Tuning a nanobody against a methyltransferase

The target is an S-adenosyl methyltransferase from Actinomycetes: MLDFDRPVAVLAVALLHFLPDTARPIETIARLRNSLASGSYLAISHAGNEGPPDQMAAALELYRRTPTPMVLRSRTEIAAFLAGFELVEPGLVYLSQWRPDPDDIVEVRDFDGYVGIGRVAR

The starting nanobody, numbered sequentially rather than by an antibody scheme: EVQLVESGGGLVQPGGSLRLSCAASGGTSSLNNLGWFRQAPGKEREFVAAIFRFIGLRAYADSVKGRFTISADNSKNTAYLQMNSLKPEDTAVYYCAKIHSFGSPDWGQGTLVTVSS

Predicted complex (target, then binder):
């Protein structure tokens, strides 16, 4: 369990494409933000709705008949989850655009998607 | 690369209980986003349960709701599936899976559960 009395310096990637609209995802992330100490960071990841669907096909099929299928969202919808955080450069971008040497937050495996890191400011 | 090792399978009578464990090592070994799947002989692998800790989501297949409970102990890098009121149709190889953002899970080798008189 995270220690909410100290800044969390990472790095739980919240896989938000598994959070359906019926679970009120903006409120859910706001509650998480409010539980984090100032200076904490939250990383999120989310599949975009404009990406190459062929590369997502195996993952979409794996989760299709589960209670938590992948929900594809637009960049604007995904950015709303980070409202109330200070975005870390370069902001909400595809993983391939995040860093020239991406080796730490989320591995690119089969397809690309959005990653962002938000810092809790007072 | 994460390695996942399931344990706790075995033979049990109908109505009995088992607890499966999934120990993670290597890579980023925290078990924040993890699923259990199962595959009976001659059938496709099917979803059993998943936990997504940071978004506060636990999900179960309808066939196991109320009987199975997924949990995790981050201090031991171990996830659990508590299986109560077992039925013969729960007979399967059970796999844990570390769920990743942009690709297929990392899969364990599986542990066999047999529910039979």
């Amino acid at each position: 369990m995270l220690d909410f009395d100290r800044p969390v310096a990472v790095l739980a990637v919240a896989l938000l494409h598994f959070l359906p609209d019926t679970a009120r995802p903006i409120e859910t992330i706001a509650r998480l933000r409010n539980s984090l100490a100032s200076g904490s960071y939250l990383a999120i990841s989310h599949a975009g709705n404009e990406g190459p669907p062929d590369q997502m096909a195996a993952a979409l099929e794996l989760y299709r008949r589960t209670p938590t299928p992948m929900v594809l969202r637009s960049r604007t919808e995904i950015a709303a989850f980070l409202a109330g955080f200070e975005l870390v450069e370069p902001g909400l971008v595809y993983l391939s655009q995040w860093r020239p040497d991406p080796d730490d937050i989320v591995e690119v495996r089969d397809f690309d998607g959005y990653v962002g890191i938000g810092r809790v400011a007072r | 690369e994460v390695q996942l090792v399931e344990s706790g399978g075995g033979l049990v009578q109908p109505g009995g209980s088992l607890r499966l464990s999934c120990a993670a090592s290597g890579g980023t070994s925290s078990l924040n986003n993890l699923g259990w799947f199962r595959q009976a002989p001659g059938k496709e692998r099917e979803f059993v349960a998943a936990i997504f800790r940071f978004i506060g989501l636990r999900a179960y297949a309808d066939s196991v709701k109320g009987r199975f409970t997924i949990s995790a102990d981050n201090s031991k890098n171990t996830a659990y599936l508590q299986m109560n009121s077992l039925k013969p149709e729960d007979t399967a190889v059970y796999y844990c899976a570390k769920i990743h953002s942009f690709g297929s899970p990392d899969w364990g080798q599986g542990t066999l559960v047999t529910v039979s008189s």

Every structure and binding verdict here is a computed prediction, not a measurement.

Does Ser104Gln weaken the interaction? No, the predicted interaction is essentially unaffected, and the starting design remains the parent. In the binder's CDR3 loop, residue 104 hydrogen-bonds through its backbone to target Arg109 and Asp110. Glutamine keeps those bonds and adds one to the backbone of target Ala58, without evident benefit.

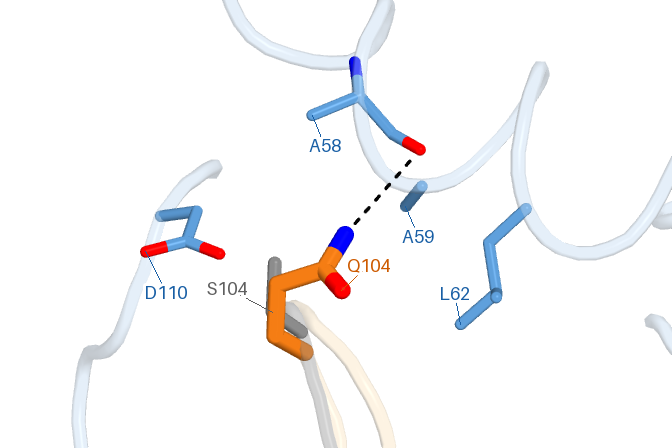
Ser104Gln, with the old side chain gray, the new one orange, and target Ala58, Leu62 and Asp110 blue. The close-ups each come from a single predicted structure, whose polar contacts are dashed; some don't hold up in repeat predictions, and the text doesn't count them.

After Phe52Met+Ser104Gly, does the binder attach better? No, it is predicted to attach far less well, with no reliable placement. The parent's CDR2 Phe52 rests against target Phe18 and Thr68. Losing that ring could be costly, as could loosening CDR3 with glycine, but this mutant cannot separate the two.

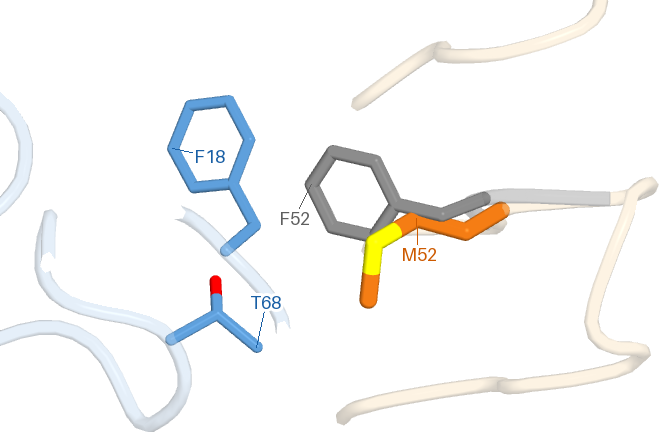
Phe52Met, laid onto the parent's pose, beside target Phe18 and Thr68.

Does Asn33Phe help, hurt, or make no difference? It hurts predicted binding badly, leaving the complex uncertain. Asn33, in CDR1, hydrogen-bonds to the backbone of target Val13 and touches Leu15. A phenyl ring cannot make that bond and may be too bulky here.

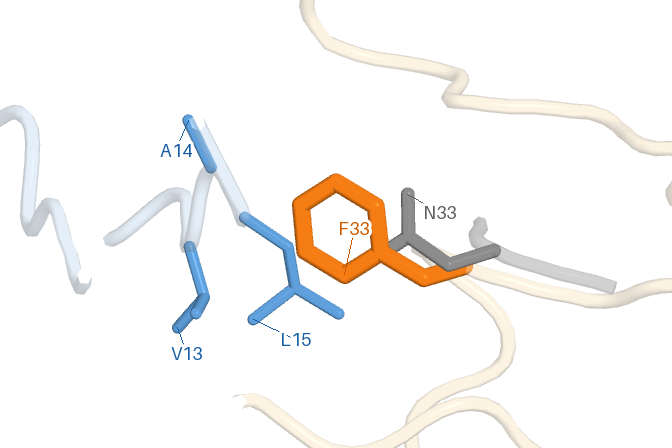
Asn33Phe near target Val13, Ala14 and Leu15.

Is the interaction weakened by Phe102Ser+Asp106Gln? Yes, the predicted loss is large, and no trustworthy arrangement emerges. The parent's Phe102 sits in a pocket that includes target His46, Leu95, Val106, Phe111 and Val115, while its Asp106 forms a salt bridge with target Arg109. The mutant gives up both ring and charge, and either might matter.

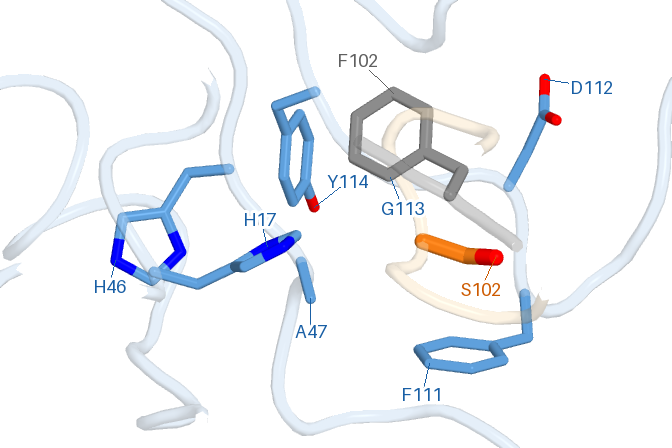
Phe102Ser among target His17, His46, Phe111 and Tyr114.

Would you say the binder attaches better after Ser101Gly+Ser104Gln? Yes, it is predicted to, and this mutant becomes the parent. Binder residue 101 loses its hydrogen bond to target Ser45 but keeps its backbone bond to His17. Gln104 again reaches target Ala58, binder His100 gains a hydrogen bond to target Arg109, and binder Phe102 leaves target Asp112. Since Ser104Gln alone is neutral, glycine seems the likelier contributor, perhaps by letting CDR3 settle more comfortably.

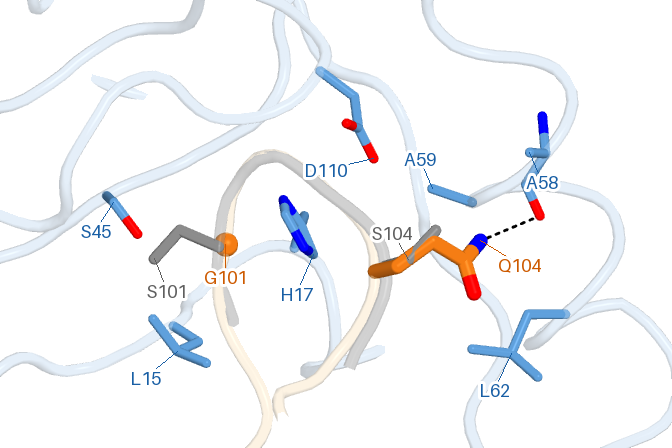
Ser101Gly+Ser104Gln with target His17, Ser45, Ala58 and Asp110.

How would you rate Phe54Ile: helpful, harmful, or neutral? It helps predicted binding and is carried forward. In CDR2, phenylalanine touches target Ala12, whereas isoleucine also meets Ala14, suggesting that a branched aliphatic group fits these small residues better. Binder Ile55 and Gln104 gain packing against target Ala14 and Ala58, respectively, although binder Asp106 now approaches the similarly charged target Glu107.

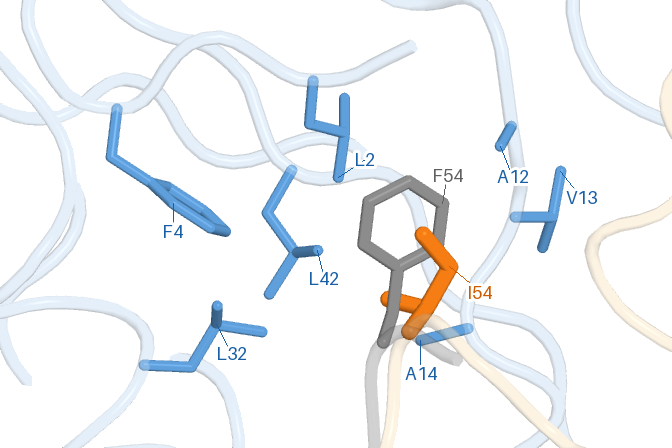
Phe54Ile beside target Ala12, Val13 and Ala14.

Does Phe102Tyr loosen the interaction? Yes, the modelled interaction is far weaker. Phenylalanine fills its pocket and pairs its backbone with those of target Asp110 and Phe111. Tyrosine keeps only the contact with target Leu95. Its hydroxyl probably finds too little room, or no suitable partner, in this largely nonpolar space.

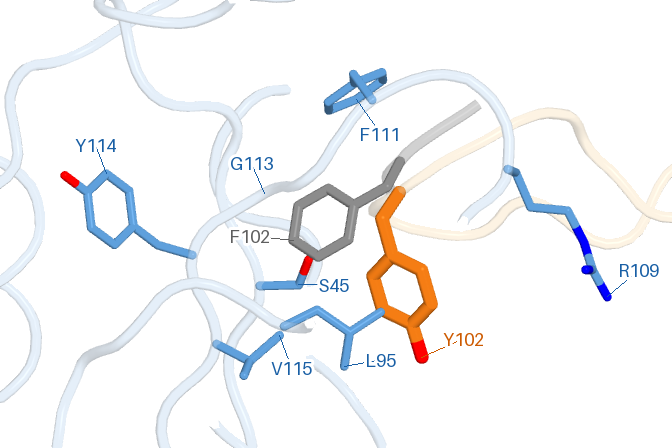
Phe102Tyr with target Ser45, Leu95, Phe111 and Val115.

Is attachment better with Asn32Thr+Gly101Ser? No, the binder is expected to attach less well. In CDR1, either residue at 32 merely grazes target Ala12. Ser101 regains the hydrogen bond to target Ser45 but loses the backbone bond to His17. Suspicion falls on serine, though the pair does not isolate it.

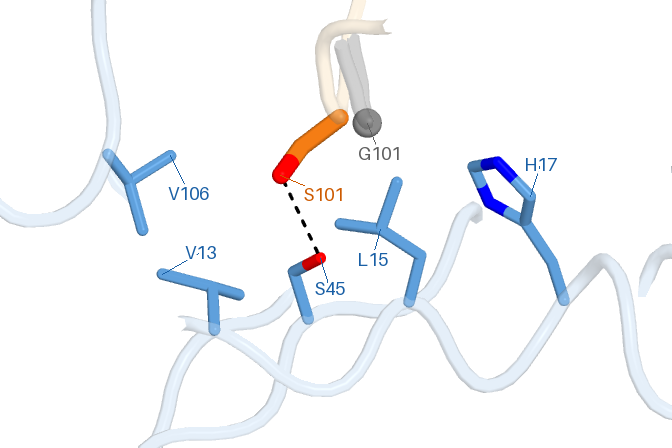
Gly101Ser near target Leu15, His17 and Ser45.

Is Asn33Gly+Phe102Leu a help, a hindrance, or neither? It is a severe hindrance in the prediction, which finds no convincing bound position. Glycine removes the side chain lying against target Leu15, and leucine offers the pocket a smaller, nonaromatic filling. Either loss could be responsible.

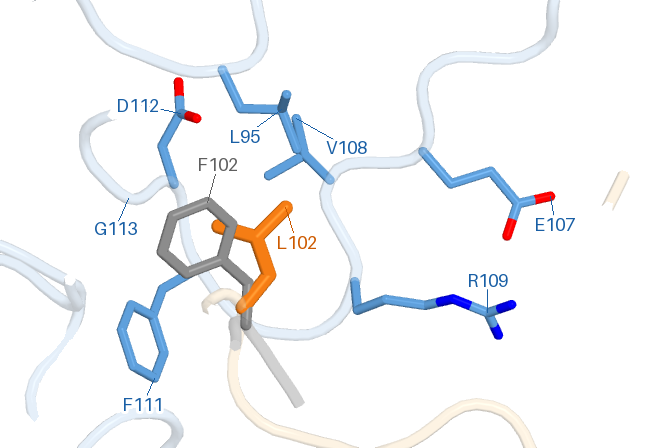
Phe102Leu with target Leu95, Arg109 and Phe111.

Will Gly103Met weaken the interaction? Yes, predicted binding falls sharply, with no dependable pose. The parent's Gly103 lightly brushes target Ala59, Tyr63 and residues 109 to 111. Such faint contact need not mean spare room: this part of CDR3 may require glycine's small size or backbone freedom.

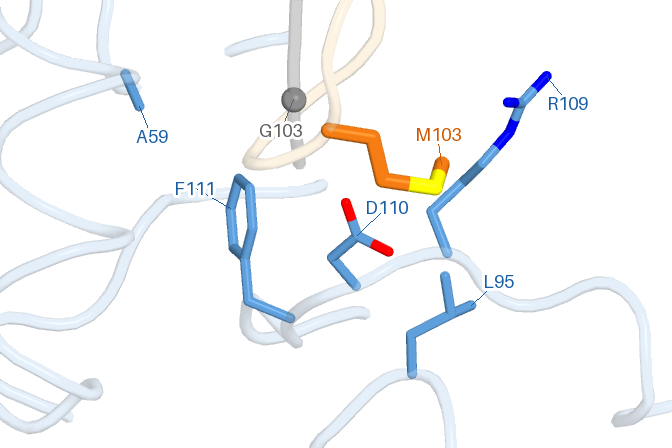
Gly103Met near target Ala59, Leu95 and Asp110.

Could you say whether Gly103Phe makes the binder attach better? It is predicted to attach far less well, and its placement is again unresolved. A rigid ring fares like flexible methionine, supporting the inference that this position cannot accommodate bulk.

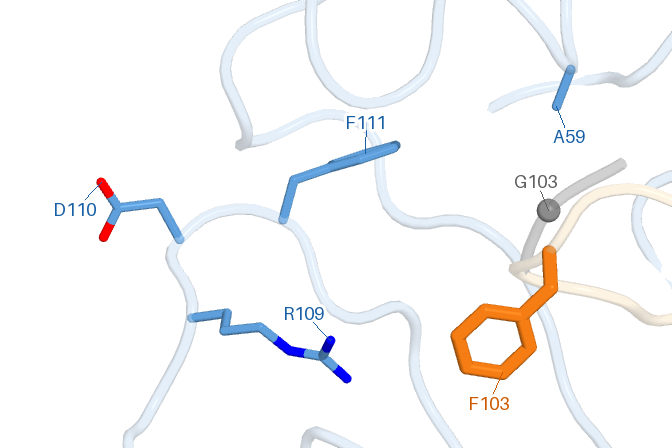
Gly103Phe beside target Ala59, Arg109, Asp110 and Phe111.

What of Ile54Val+Phe102Ala: does it help, hurt, or change little? It hurts computed binding greatly. Valine retains target Ala12 and Ala14 and adds Val13. Binder Ala102, however, touches only target Ala47, having lost the old pocket contacts and backbone pairing. That makes the missing ring the likelier cause, though valine is not tested alone.

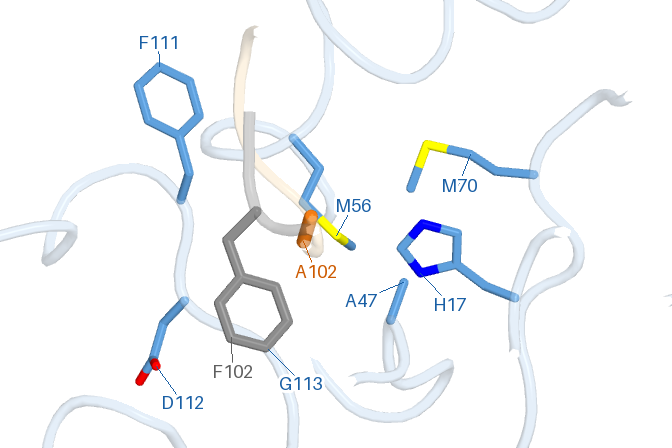
Phe102Ala with target His17, Ala47 and Phe111.

Does Leu34Met weaken the binder's hold? No, the predicted interaction tightens, and this mutant is the new parent. Neither side chain at this CDR1 position makes lasting contact with the target, so the contacts do not explain the gain. An effect on the nanobody's own packing is possible.

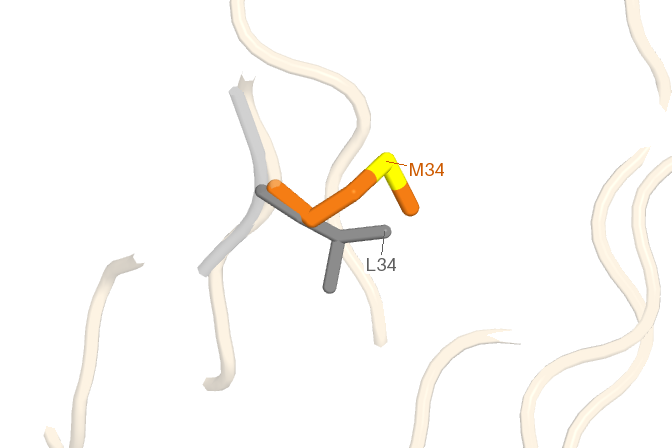
Leu34Met, with no target residue close enough to draw.

With Gly101Ser alone, does the binder attach better than before? No, modelled attachment is poorer. Serine bonds to target Ser45 while keeping the backbone bond to His17, and binder Ile55 even gains contact with target Phe18. Losing the His17 bond therefore cannot be the general explanation for serine's cost. Glycine's compactness or flexibility may simply be worth more than an extra hydrogen bond.

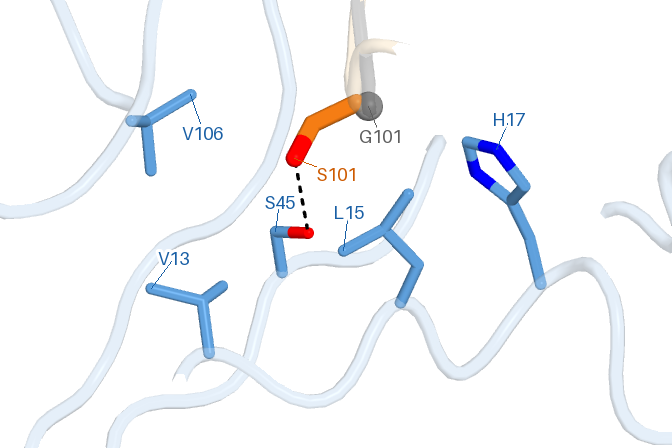
Gly101Ser among target Val13, His17, Ser45 and Val106.

How does Phe102Tyr rate in the parent carrying Met34: helpful, harmful, or neutral? It is very harmful to predicted binding. Tyrosine touches target Leu95 and Phe111 but loses the rest of the pocket and the backbone pairing, while binder Gly101 loses its bond to target His17. The hydroxyl appears unwelcome in both backgrounds.

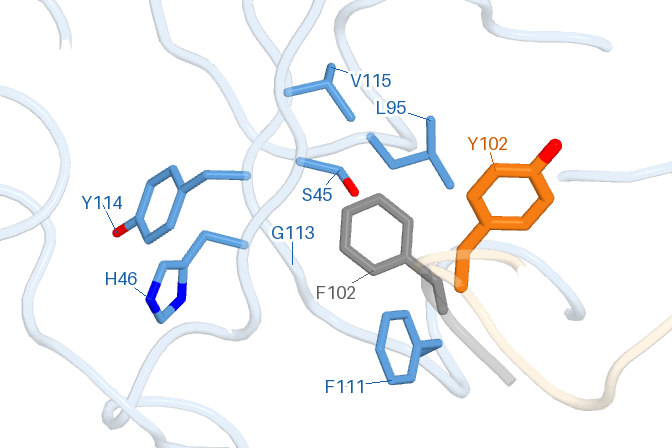
Phe102Tyr among target His46, Leu95, Phe111 and Val115.

Is the interaction weaker with Phe52Tyr? No, it is predicted to be about the same, and the parent stays. Tyrosine preserves the packing against target Phe18 and Thr68 and adds a hydrogen bond to Thr68. This site seems to have room for a hydroxyl, but the new bond may only repay the cost of displacing water.

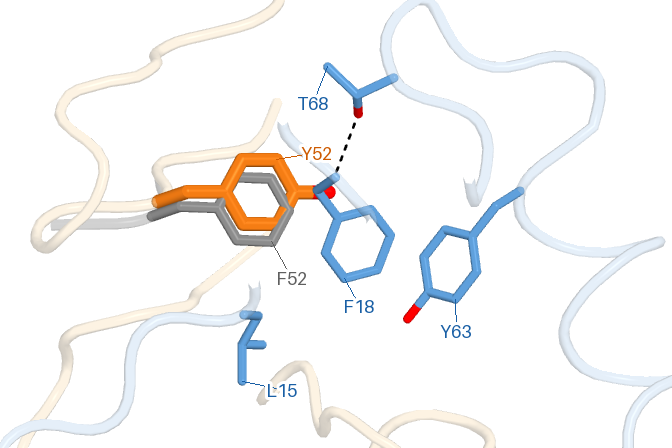
Phe52Tyr beside target Phe18, Tyr63 and Thr68.

The best design carries Leu34Met+Phe54Ile+Ser101Gly+Ser104Gln and is predicted to bind far better than the start, through a confidently modelled interface: EVQLVESGGGLVQPGGSLRLSCAASGGTSSLNNMGWFRQAPGKEREFVAAIFRIIGLRAYADSVKGRFTISADNSKNTAYLQMNSLKPEDTAVYYCAKIHGFGQPDWGQGTLVTVSS

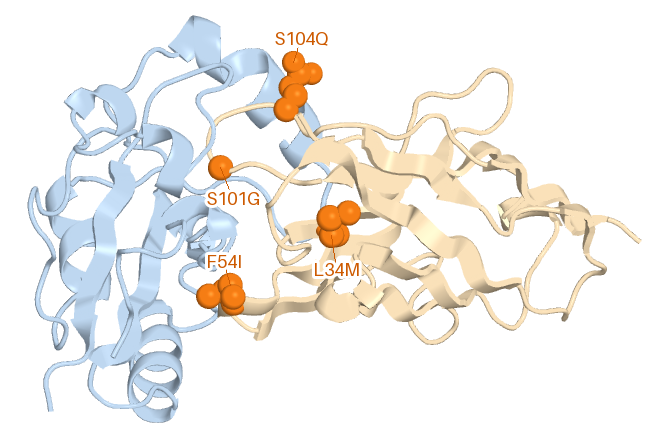
The final complex, with the target pale blue, the binder pale orange, and side chains that differ from the start as orange spheres.

What, then, does this target want? The predictions favor phenylalanine at binder position 102, filling the pocket around target Leu95, Phe111 and Val115, with glycine on either side. In CDR2 they favor isoleucine at 54, against target Ala12 to Ala14, and accept either phenylalanine or tyrosine at 52, against target Phe18 and Thr68. In CDR1 they favor keeping Asn33 and placing methionine at 34. Glutamine at 104 is compatible but shows no benefit alone.

The modelled interface also draws on the binder's framework, although no mutant tests it: Phe37 and Trp107 cover target Leu62, Phe47 lies against target Thr66 and Pro67, and Glu44 pairs with target Arg65.

The predictions argue against tyrosine at binder position 102, bulk at 103, phenylalanine at 33 and serine at 101. Smaller residues at 102 also fare badly, though always alongside another substitution. Overall, they favor a close fit of shape over added hydrogen bonds.